# Side-chain chemistry at the interface of a minibinder and a cyclodeaminase/cyclohydrolase family protein

A surface that mixes exposed hydrophobic side chains with charged groups and loop backbone poses a chemical problem: a binder must cover the nonpolar parts without stranding the polar ones away from water. The site considered here, on a cyclodeaminase/cyclohydrolase family protein from Ligilactobacillus, is such a surface, and its partner is a 71-residue minibinder. All structures and changes in binding described here come from computation, not experiment.

Target sequence: MSQTIEEFTADLASAAPTPGGGSTAALVGALSSALGEMVGHIRQDKLDEPRLTELIAEMTVSRTKMISLIQEDESAFETFTAALKLPKETEEQKDKRAAEMLHGLIVAAQPPLQIAQTATKILHQLDEMKEYSSKSLLSDIGSGTALAEAALKASVLNVYENTRMMKDKDQAASLNKITDETLADGLKISESLYPAMQKAARGENV

Starting binder sequence: SKAEIARLEKQIAKLISFLKFLAWIYQQVEEKIAKGPSKALEEQLESTEEEIADVMEEVEELFAELEAAES

Folding the sequences together gives this model.
Amino acid sequence: MSQTIEEFTADLASAAPTPGGGSTAALVGALSSALGEMVGHIRQDKLDEPRLTELIAEMTVSRTKMISLIQEDESAFETFTAALKLPKETEEQKDKRAAEMLHGLIVAAQPPLQIAQTATKILHQLDEMKEYSSKSLLSDIGSGTALAEAALKASVLNVYENTRMMKDKDQAASLNKITDETLADGLKISESLYPAMQKAARGENV
Amino acid sequence: SKAEIARLEKQIAKLISFLKFLAWIYQQVEEKIAKGPSKALEEQLESTEEEIADVMEEVEELFAELEAAES
């Protein structure tokens, strides 16, 4: 996918079935991770710290993960809708159609829990990255924190919308418990980190 | 009407999103089976596939309604 930001937001604002809230949360998470990476790259030349190099790489993985979750959404819809148009007059045609539909869905599986988990991981990564930051870059850590929290909150809503529809209520409850724990973990970081970064942006000691 | 078409399109999009979520669950169960098959996991895989088929049928019905509303 090579959409411009303008194209993505125009599609999101339309009645089109994609992109949606999941892709939005993933994009915001990617932007958050990129801000942390930017801080790390700027500081890397001043600090000879192997852990900083590792943290930058870990955040690159987080950003790339978020980007991949955006790209899968659009191709899945096209594959599914194409399969709906396949012939269904004979049993052989019905079987092929069902196989193609399932295959398309599996290729395009949308794991909103992974978005939430990655957003919480990014919050932990930003909390560590602040230790390598200069005073002038703490506002970027703060901005990243706000974005990762937004991605986290948005993605968990998508999880709950799906688990609500599941027939297997025990599995739905299990997934909700993991989701609740992921949310609480990330919000605990954000509730400490963001106010500290806000104070730093105002020129106050943190 | 335009309102009915928009409603059907939004409902279809919501169910397709749910299908993608169920497909992810299907993948998770397959991975568990690959690591250690069991009758319970095989039954869970079959149940998930059946739910996917049920939701697919609902989506097909909504597409038929949408087609009728557009003609």
């Amino acid at each position: 996918m090579s959409q411009t930001i303008e194209e993505f937001t125009a599609d999101l604002a339309s009645a089109a079935p994609t992109p949606g809230g999941g892709s939005t949360a993933a994009l915001v998470g990617a932007l958050s991770s990129a801000l942390g990476e930017m801080v790390g790259h700027i500081r890397q030349d001043k600090l000879d710290e192997p852990r900083l190099t590792e943290l930058i790489a870990e955040m690159t993985v987080s950003r790339t993960k978020m980007i991949s979750l955006i790209q899968e959404d659009e191709s899945a819809f096209e594959t599914f809708t194409a399969a709906l148009k396949l012939p269904k007059e004979t049993e052989e045609q019905k079987d092929k159609r069902a196989a193609e539909m399932l295959h398309g869905l599996i290729v395009a599986a949308q794991p909103p829990l992974q978005i939430a988990q990655t957003a919480t991981k990014i919050l932990h990564q930003l909390d560590e990255m602040k230790e390598y930051s200069s005073k002038s870059l703490l506002s970027d850590i703060g901005s990243g924190t706000a974005l990762a929290e937004a991605a986290l909150k948005a993605s968990v809503l998508n999880v709950y919308e799906n688990t609500r529809m599941m027939k297997d209520k025990d599995q739905a409850a299990s997934l909700n418990k993991i989701t609740d724990e992921t949310l609480a973990d990330g919000l605990k970081i954000s509730e400490s980190l963001y106010p500290a970064m806000q104070k730093a942006a105002r020129g106050e000691n943190v | 009407s335009k309102a009915e078409i928009a409603r059907l399109e939004k409902q279809i999009a919501k169910l397709i999103s749910f299908l993608k979520f169920l497909a992810w669950i299907y993948q998770q169960v397959e991975e568990k089976i690959a690591k250690g098959p069991s009758k319970a996991l095989e039954e869970q895989l079959e149940s998930t596939e059946e739910e996917i088929a049920d939701v697919m049928e609902e989506v097909e019905e909504l597409f038929a309604e949408l087609e009728a509303a557009e003609s």

In the starting model, the binder's first helix lays I16 and L19 against target F80, F18 and F21 against target N162 and M166, and W24 against target P111. The second helix runs from target K167 to target L84 and R97. Each variant carries several replacements and is compared with the template, meaning the best design up to that point.

## The target surface from N162 to L175

The variant K14->R + F18->K + E49->D scores below the template. Beforehand, binder F18 rests on target N162, M165 and M166, binder K14 sits near the like charge of target R164, and binder E49 has no stable partner. The variant cannot be placed on the target with confidence, so its contacts offer no explanation.

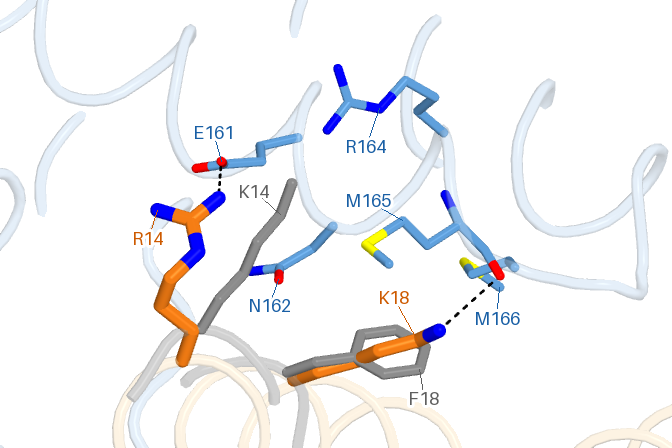
F18->K and K14->R near target N162, R164, M165 and M166, with old side chains in gray, new ones in orange and target residues in blue. Each close-up shows one of several predicted models, with close polar atoms joined by dashes; only those that persist from model to model count as bonds in the text.

With V29->T + Q44->H + S47->I, predicted affinity rises sharply. On the second helix, Q44 only grazes target Q171, whereas H44 packs against target Q171 and D168 and hydrogen-bonds to the latter. I47 also meets target D168, where serine has no steady contact, and T29 just reaches target Q171. The gain plausibly comes from extending the interface over this edge, though the individual shares are unknown. This variant becomes the template.

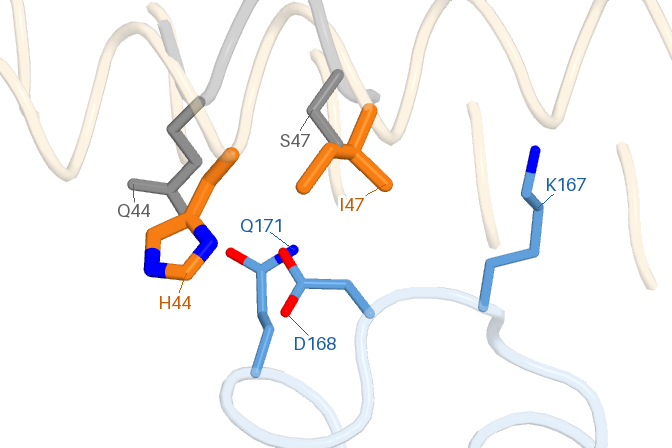
Q44->H and S47->I beside target K167, D168 and Q171.

L19->A + E51->Q + E60->D leaves predicted binding essentially unchanged. Binder A19 still touches target L105, and binder D60 preserves the salt bridge to target R97. Glutamine at 51, which unlike glutamate can donate side-chain hydrogen bonds, binds the backbone of target M165 as well as K167. Small gains and losses may cancel, and the template is retained.

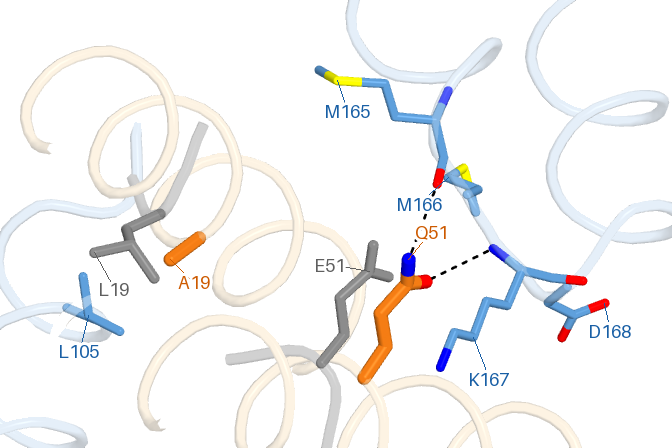
E51->Q and L19->A with target L105 and residues M165 to D168.

For F18->L + I25->W + I47->N, predicted affinity is much lower. Leucine at 18 no longer reaches target M166, and asparagine at 47 exchanges packing against target D168 for a hydrogen bond. Binder W25 stays on target L175 and adds a hydrogen bond to target Q171. One reading is that new polar bonds, which compete with water, do not repay the lost packing.

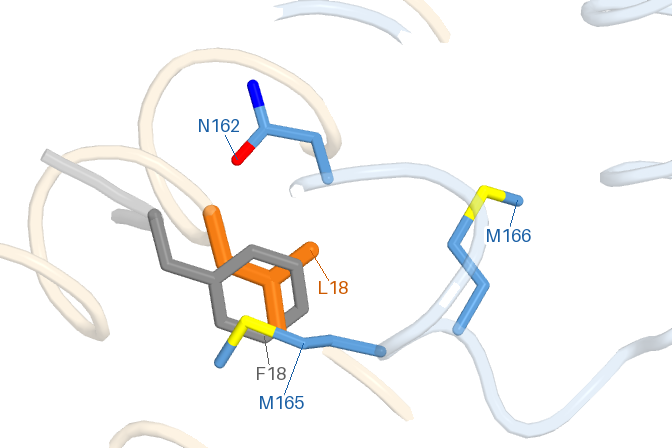
F18->L beside target N162, M165 and M166.

## Target D73, the A109 to P112 loop and the neighboring helices

K20->P + H44->Q + E51->H is computed to be unfavorable. Proline at binder position 20 keeps the backbone hydrogen bond with target Q110 but loses the salt bridge to target D73, and it may strain the first helix. Q44 gives up target D168, while H51 loses the bond to the backbone of target K167. Any of these could contribute.

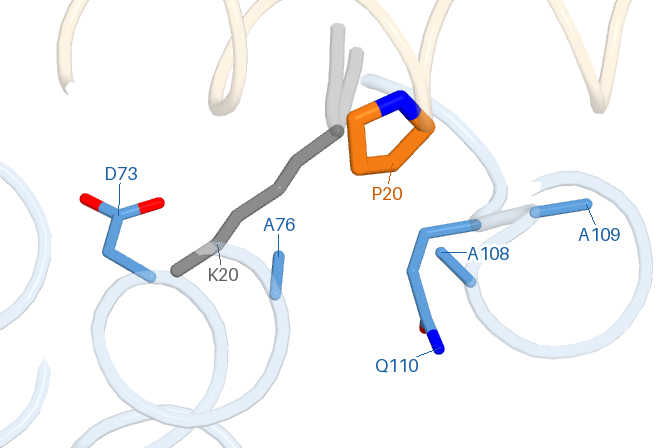
K20->P among target D73, A76, A108, A109 and Q110.

The combination K20->Q + H44->E + I47->S reduces predicted binding. Binder Q20 bonds to the backbone of target A108 in place of the links to target D73 and Q110. E44 engages only target Q171, and S47 scarcely meets target D168. The loosened hold on that aspartate, with a like charge now nearby, is a plausible cost.

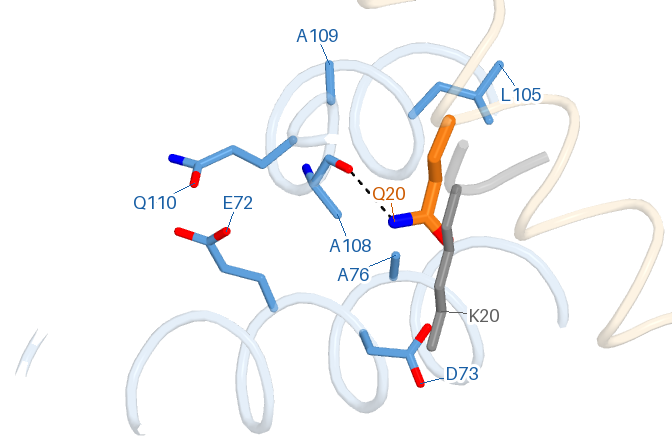
K20->Q with target D73, A76, L105, A108 and Q110.

I16->V + K20->R + F63->V scores about level with the template and is not carried forward. Arginine at 20 retains the salt bridge to target D73 and adds a bond to the backbone of target A108. Valine at 16 keeps target F80 but not F77, and valine at 63 still meets target L84. In this combination, smaller hydrophobic side chains appear tolerable at both positions.

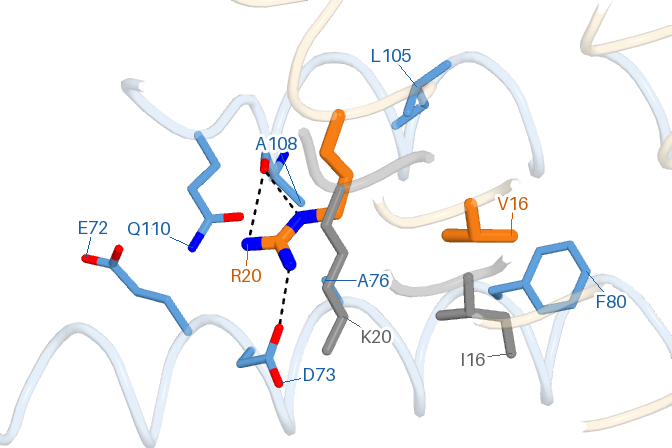
K20->R and I16->V near target D73, A76, F80, A108 and Q110.

Under Q27->E + E60->D + F63->V, predicted affinity falls. Binder D60 maintains the salt bridge to target R97, but V63 now only brushes target L84. Position 27 remains at the fringe of target I106 and A109. Because the other two replacements each occur in a neutral variant, suspicion falls on placing E27's charge beside nonpolar residues, although shortening positions 60 and 63 together could also matter.

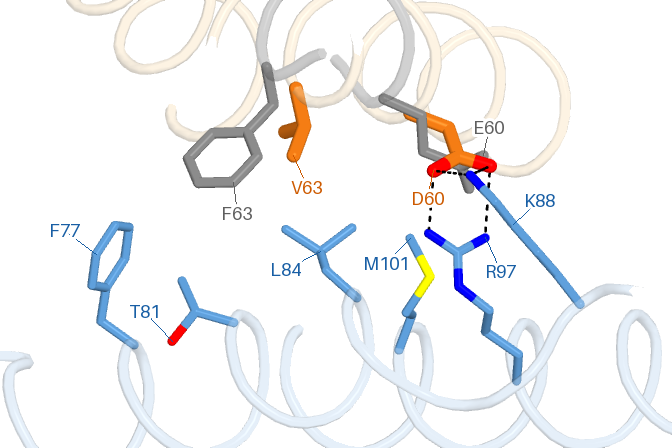
E60->D and F63->V facing target L84, K88, R97 and M101.

F21->T + W24->M + M56->V scores far below the template. Binder F21 spans target P112, N162, T163 and M166, whereas threonine reaches only N162, albeit with a hydrogen bond. Binder W24 covers target A109 to P111, while methionine touches P111 alone. Since V56 keeps target F80 and M101, removal of the broad aromatic surfaces is the likelier cause.

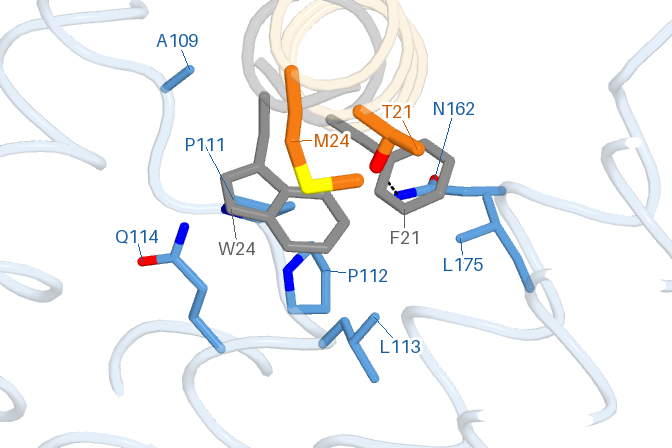
F21->T and W24->M with target A109, P111, P112, N162 and L175.

With K20->N + T48->N + V59->R, predicted binding is greatly reduced. Binder N20 lies against target A108 and A109 without lysine's bonds to target D73 and Q110, and N48 loses a faint contact with target Q171. Position 59 shifts from target L84 to F80. Bringing a charged arginine onto this hydrophobic patch may carry a substantial desolvation cost.

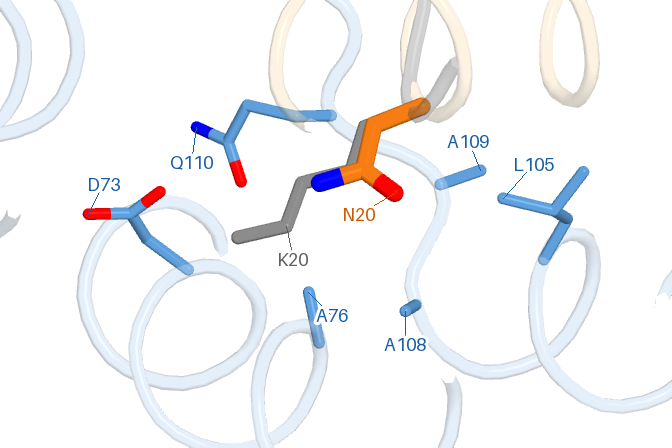
K20->N beside target D73, A76, A108, A109 and Q110.

## Target M165 to K167 and the patch around F80

F18->M + H44->K + E51->F is computed to be strongly unfavorable. Binder M18 loses target M166, and K44 hardly contacts target D168 despite its complementary charge. F51 packs along target M165 to K167, but its ring cannot reproduce glutamate's hydrogen bond to the backbone. Side-chain shape and hydrogen-bond geometry seem to matter more here than charge or bulk alone.

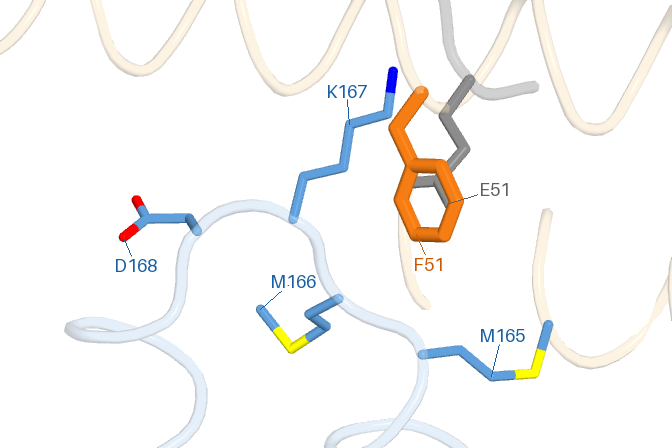
E51->F alongside target M165, M166, K167 and D168.

For F18->Y + W24->L + I47->Y, predicted affinity falls steeply. Both tyrosines gain backbone hydrogen bonds, Y18 to target M165 and M166 and Y47 to target K167. However, L24 keeps only target P111 from tryptophan's footprint, and binder F21 loses target P112 and T163. Poorer seating on the proline-containing loop may outweigh the added bonds.

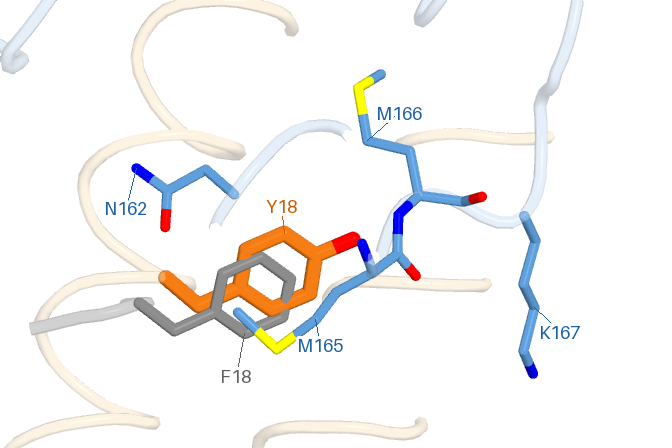
F18->Y next to target N162, M165, M166 and K167.

I25->V + E51->Q + M56->F improves predicted binding. Binder F56 retains methionine's contacts with target F80 and M101 and extends to target L105, as suits a broad ring on a nonpolar patch. Q51 again adds a bond to the backbone of target M165, and position 25 moves from target L175 to M166, with binder W24 now touching that leucine. Q51 also appears in a neutral variant, so its share is uncertain. All three replacements pass into the template.

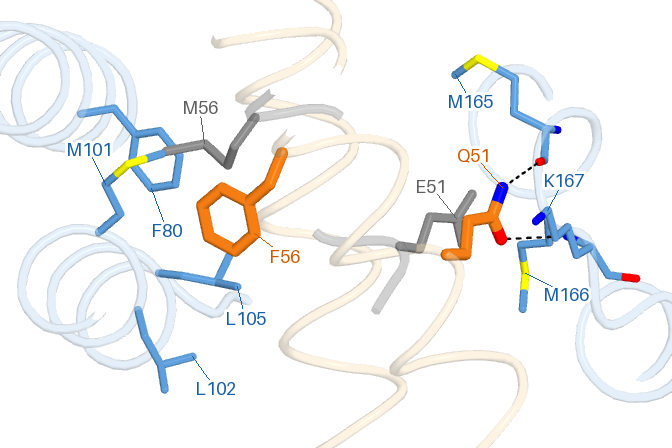
E51->Q and M56->F with target F80, M101, L105, M165 and K167.

The variant I16->V + K20->S + Y26->R scores above the template and takes its place. Binder V16 holds target F77 and F80 as isoleucine does, and R26 comes just within reach of target L102 and I106, where tyrosine has no lasting contact. S20 abandons the salt bridge to target D73 and makes only glancing contacts. These changes do not explain the gain, but they show that the salt bridge is dispensable in this setting.

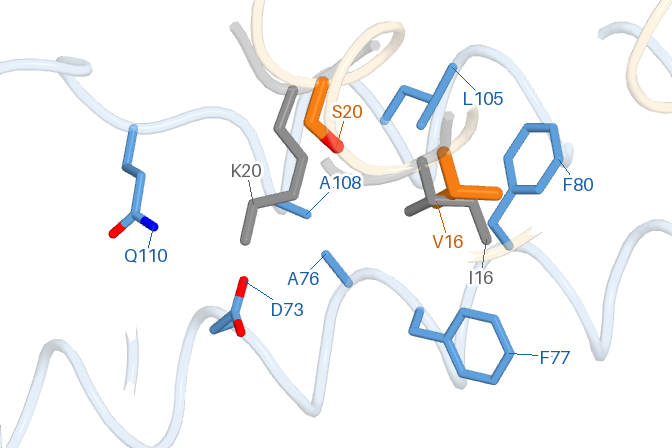
K20->S and I16->V near target D73, A76, F77, F80 and L105.

With I12->V + W24->Y + Q51->F, predicted affinity is far lower. Binder W24 lies across target Q110, P111, P112 and L175, whereas tyrosine merely skims target L113 and Q114. F51 forfeits the backbone bonds to target M165 and K167. Closer packing of V12 on target F77 apparently cannot compensate, and aromatic character alone seems insufficient at position 24.

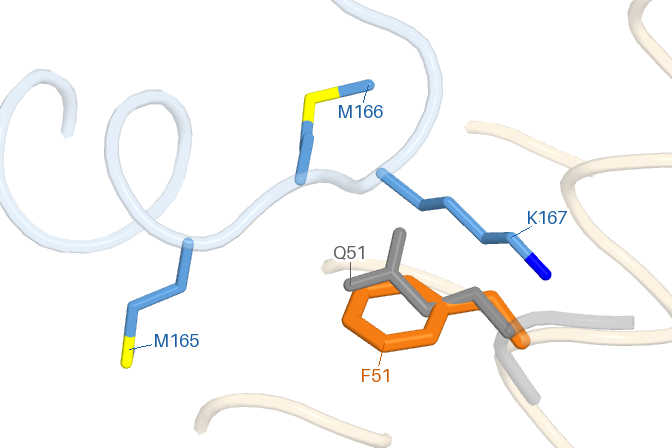
Q51->F against target M165, M166 and K167.

F18->L + L22->V + V59->Y greatly reduces predicted binding. Binder L18 keeps target M165 but loses N162, and V22 drops a marginal contact with target M166. Y59 adds target M101 to valine's partners, F80 and L84, yet binder F56 loses target F80. This suggests that a large residue at 59 crowds its neighbor, although the loss at 18 may be equally important.

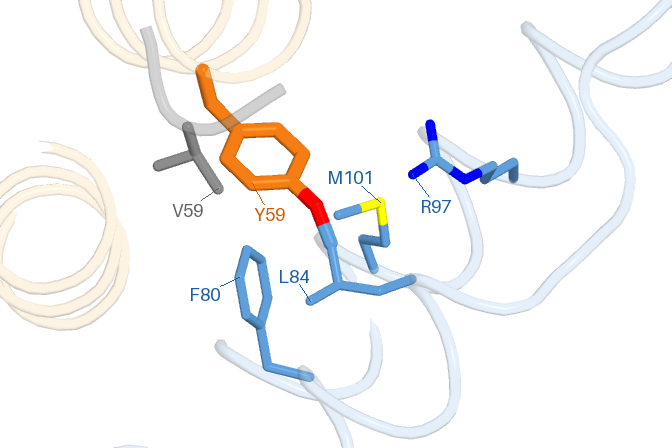
V59->Y among target F80, L84, R97 and M101.

For F18->Y + F56->Y + E60->Y, predicted affinity is lower. Binder Y18 gains hydrogen bonds to the backbone of target N162, M165 and M166. Y56 retains target M101 but loses F80 and L105, and Y60 rests against target R97 without glutamate's salt bridge. The lost ion pair and a hydroxyl on the nonpolar patch are both possible causes.

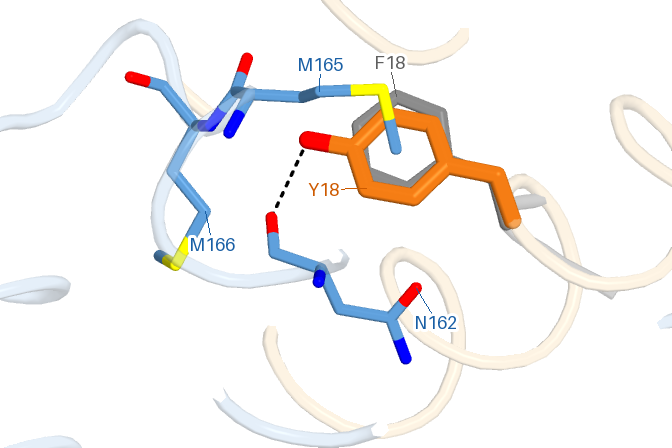
F18->Y with target N162, M165 and M166.

## The interface as a whole

The best design combines V29->T + Q44->H + S47->I, I25->V + E51->Q + M56->F and I16->V + K20->S + Y26->R. It scores far above the starting binder, and its interface is predicted with confidence.

Final binder sequence: SKAEIARLEKQIAKLVSFLSFLAWVRQQTEEKIAKGPSKALEEHLEITEEQIADVFEEVEELFAELEAAES

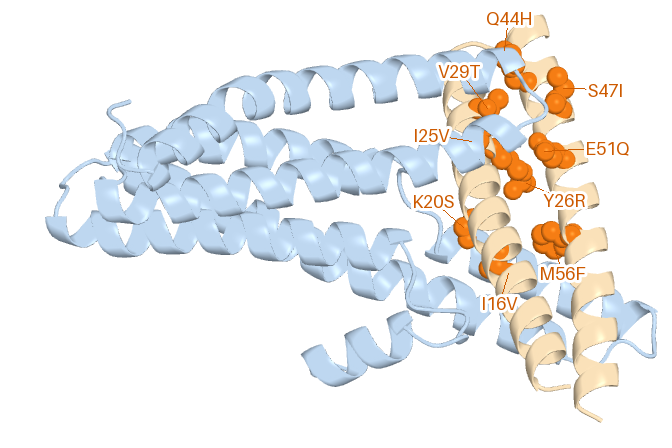
The whole final complex, with the target in pale blue, the binder in pale orange and side chains that differ from the start as orange spheres.

Because replacements always arrive in groups, the preferences at individual positions are inferences. On the binder's first helix, the predictions favor a set of large aromatic residues: F18 on target N162 and M165, F21 between target P112 and M166, and W24 across target Q110 to P112. Every variant that alters one of these scores below its template. Aliphatic side chains suit binder positions 16, 19 and 25, while position 20 can be as small as serine.

On the second helix, the predictions favor H44 and I47 against target D168, with T29 from the first helix bonding to target Q171. Binder position 51 suits a side chain such as glutamine that hydrogen-bonds to the target backbone, and acidic residues at 54 and 60 pair with target K167 and R97. The hydrophobic patch formed by target F80, L84, M101 and L105 is best served by phenylalanine at 56 and a compact valine at 59, flanked by binder F63.

The computed outcomes argue against shrinking the first helix's aromatic anchors, placing a ring at 51, introducing charge or bulk at 59, or loosening the hold on target D168. They also favor preserving close packing over trading it for extra hydrogen bonds.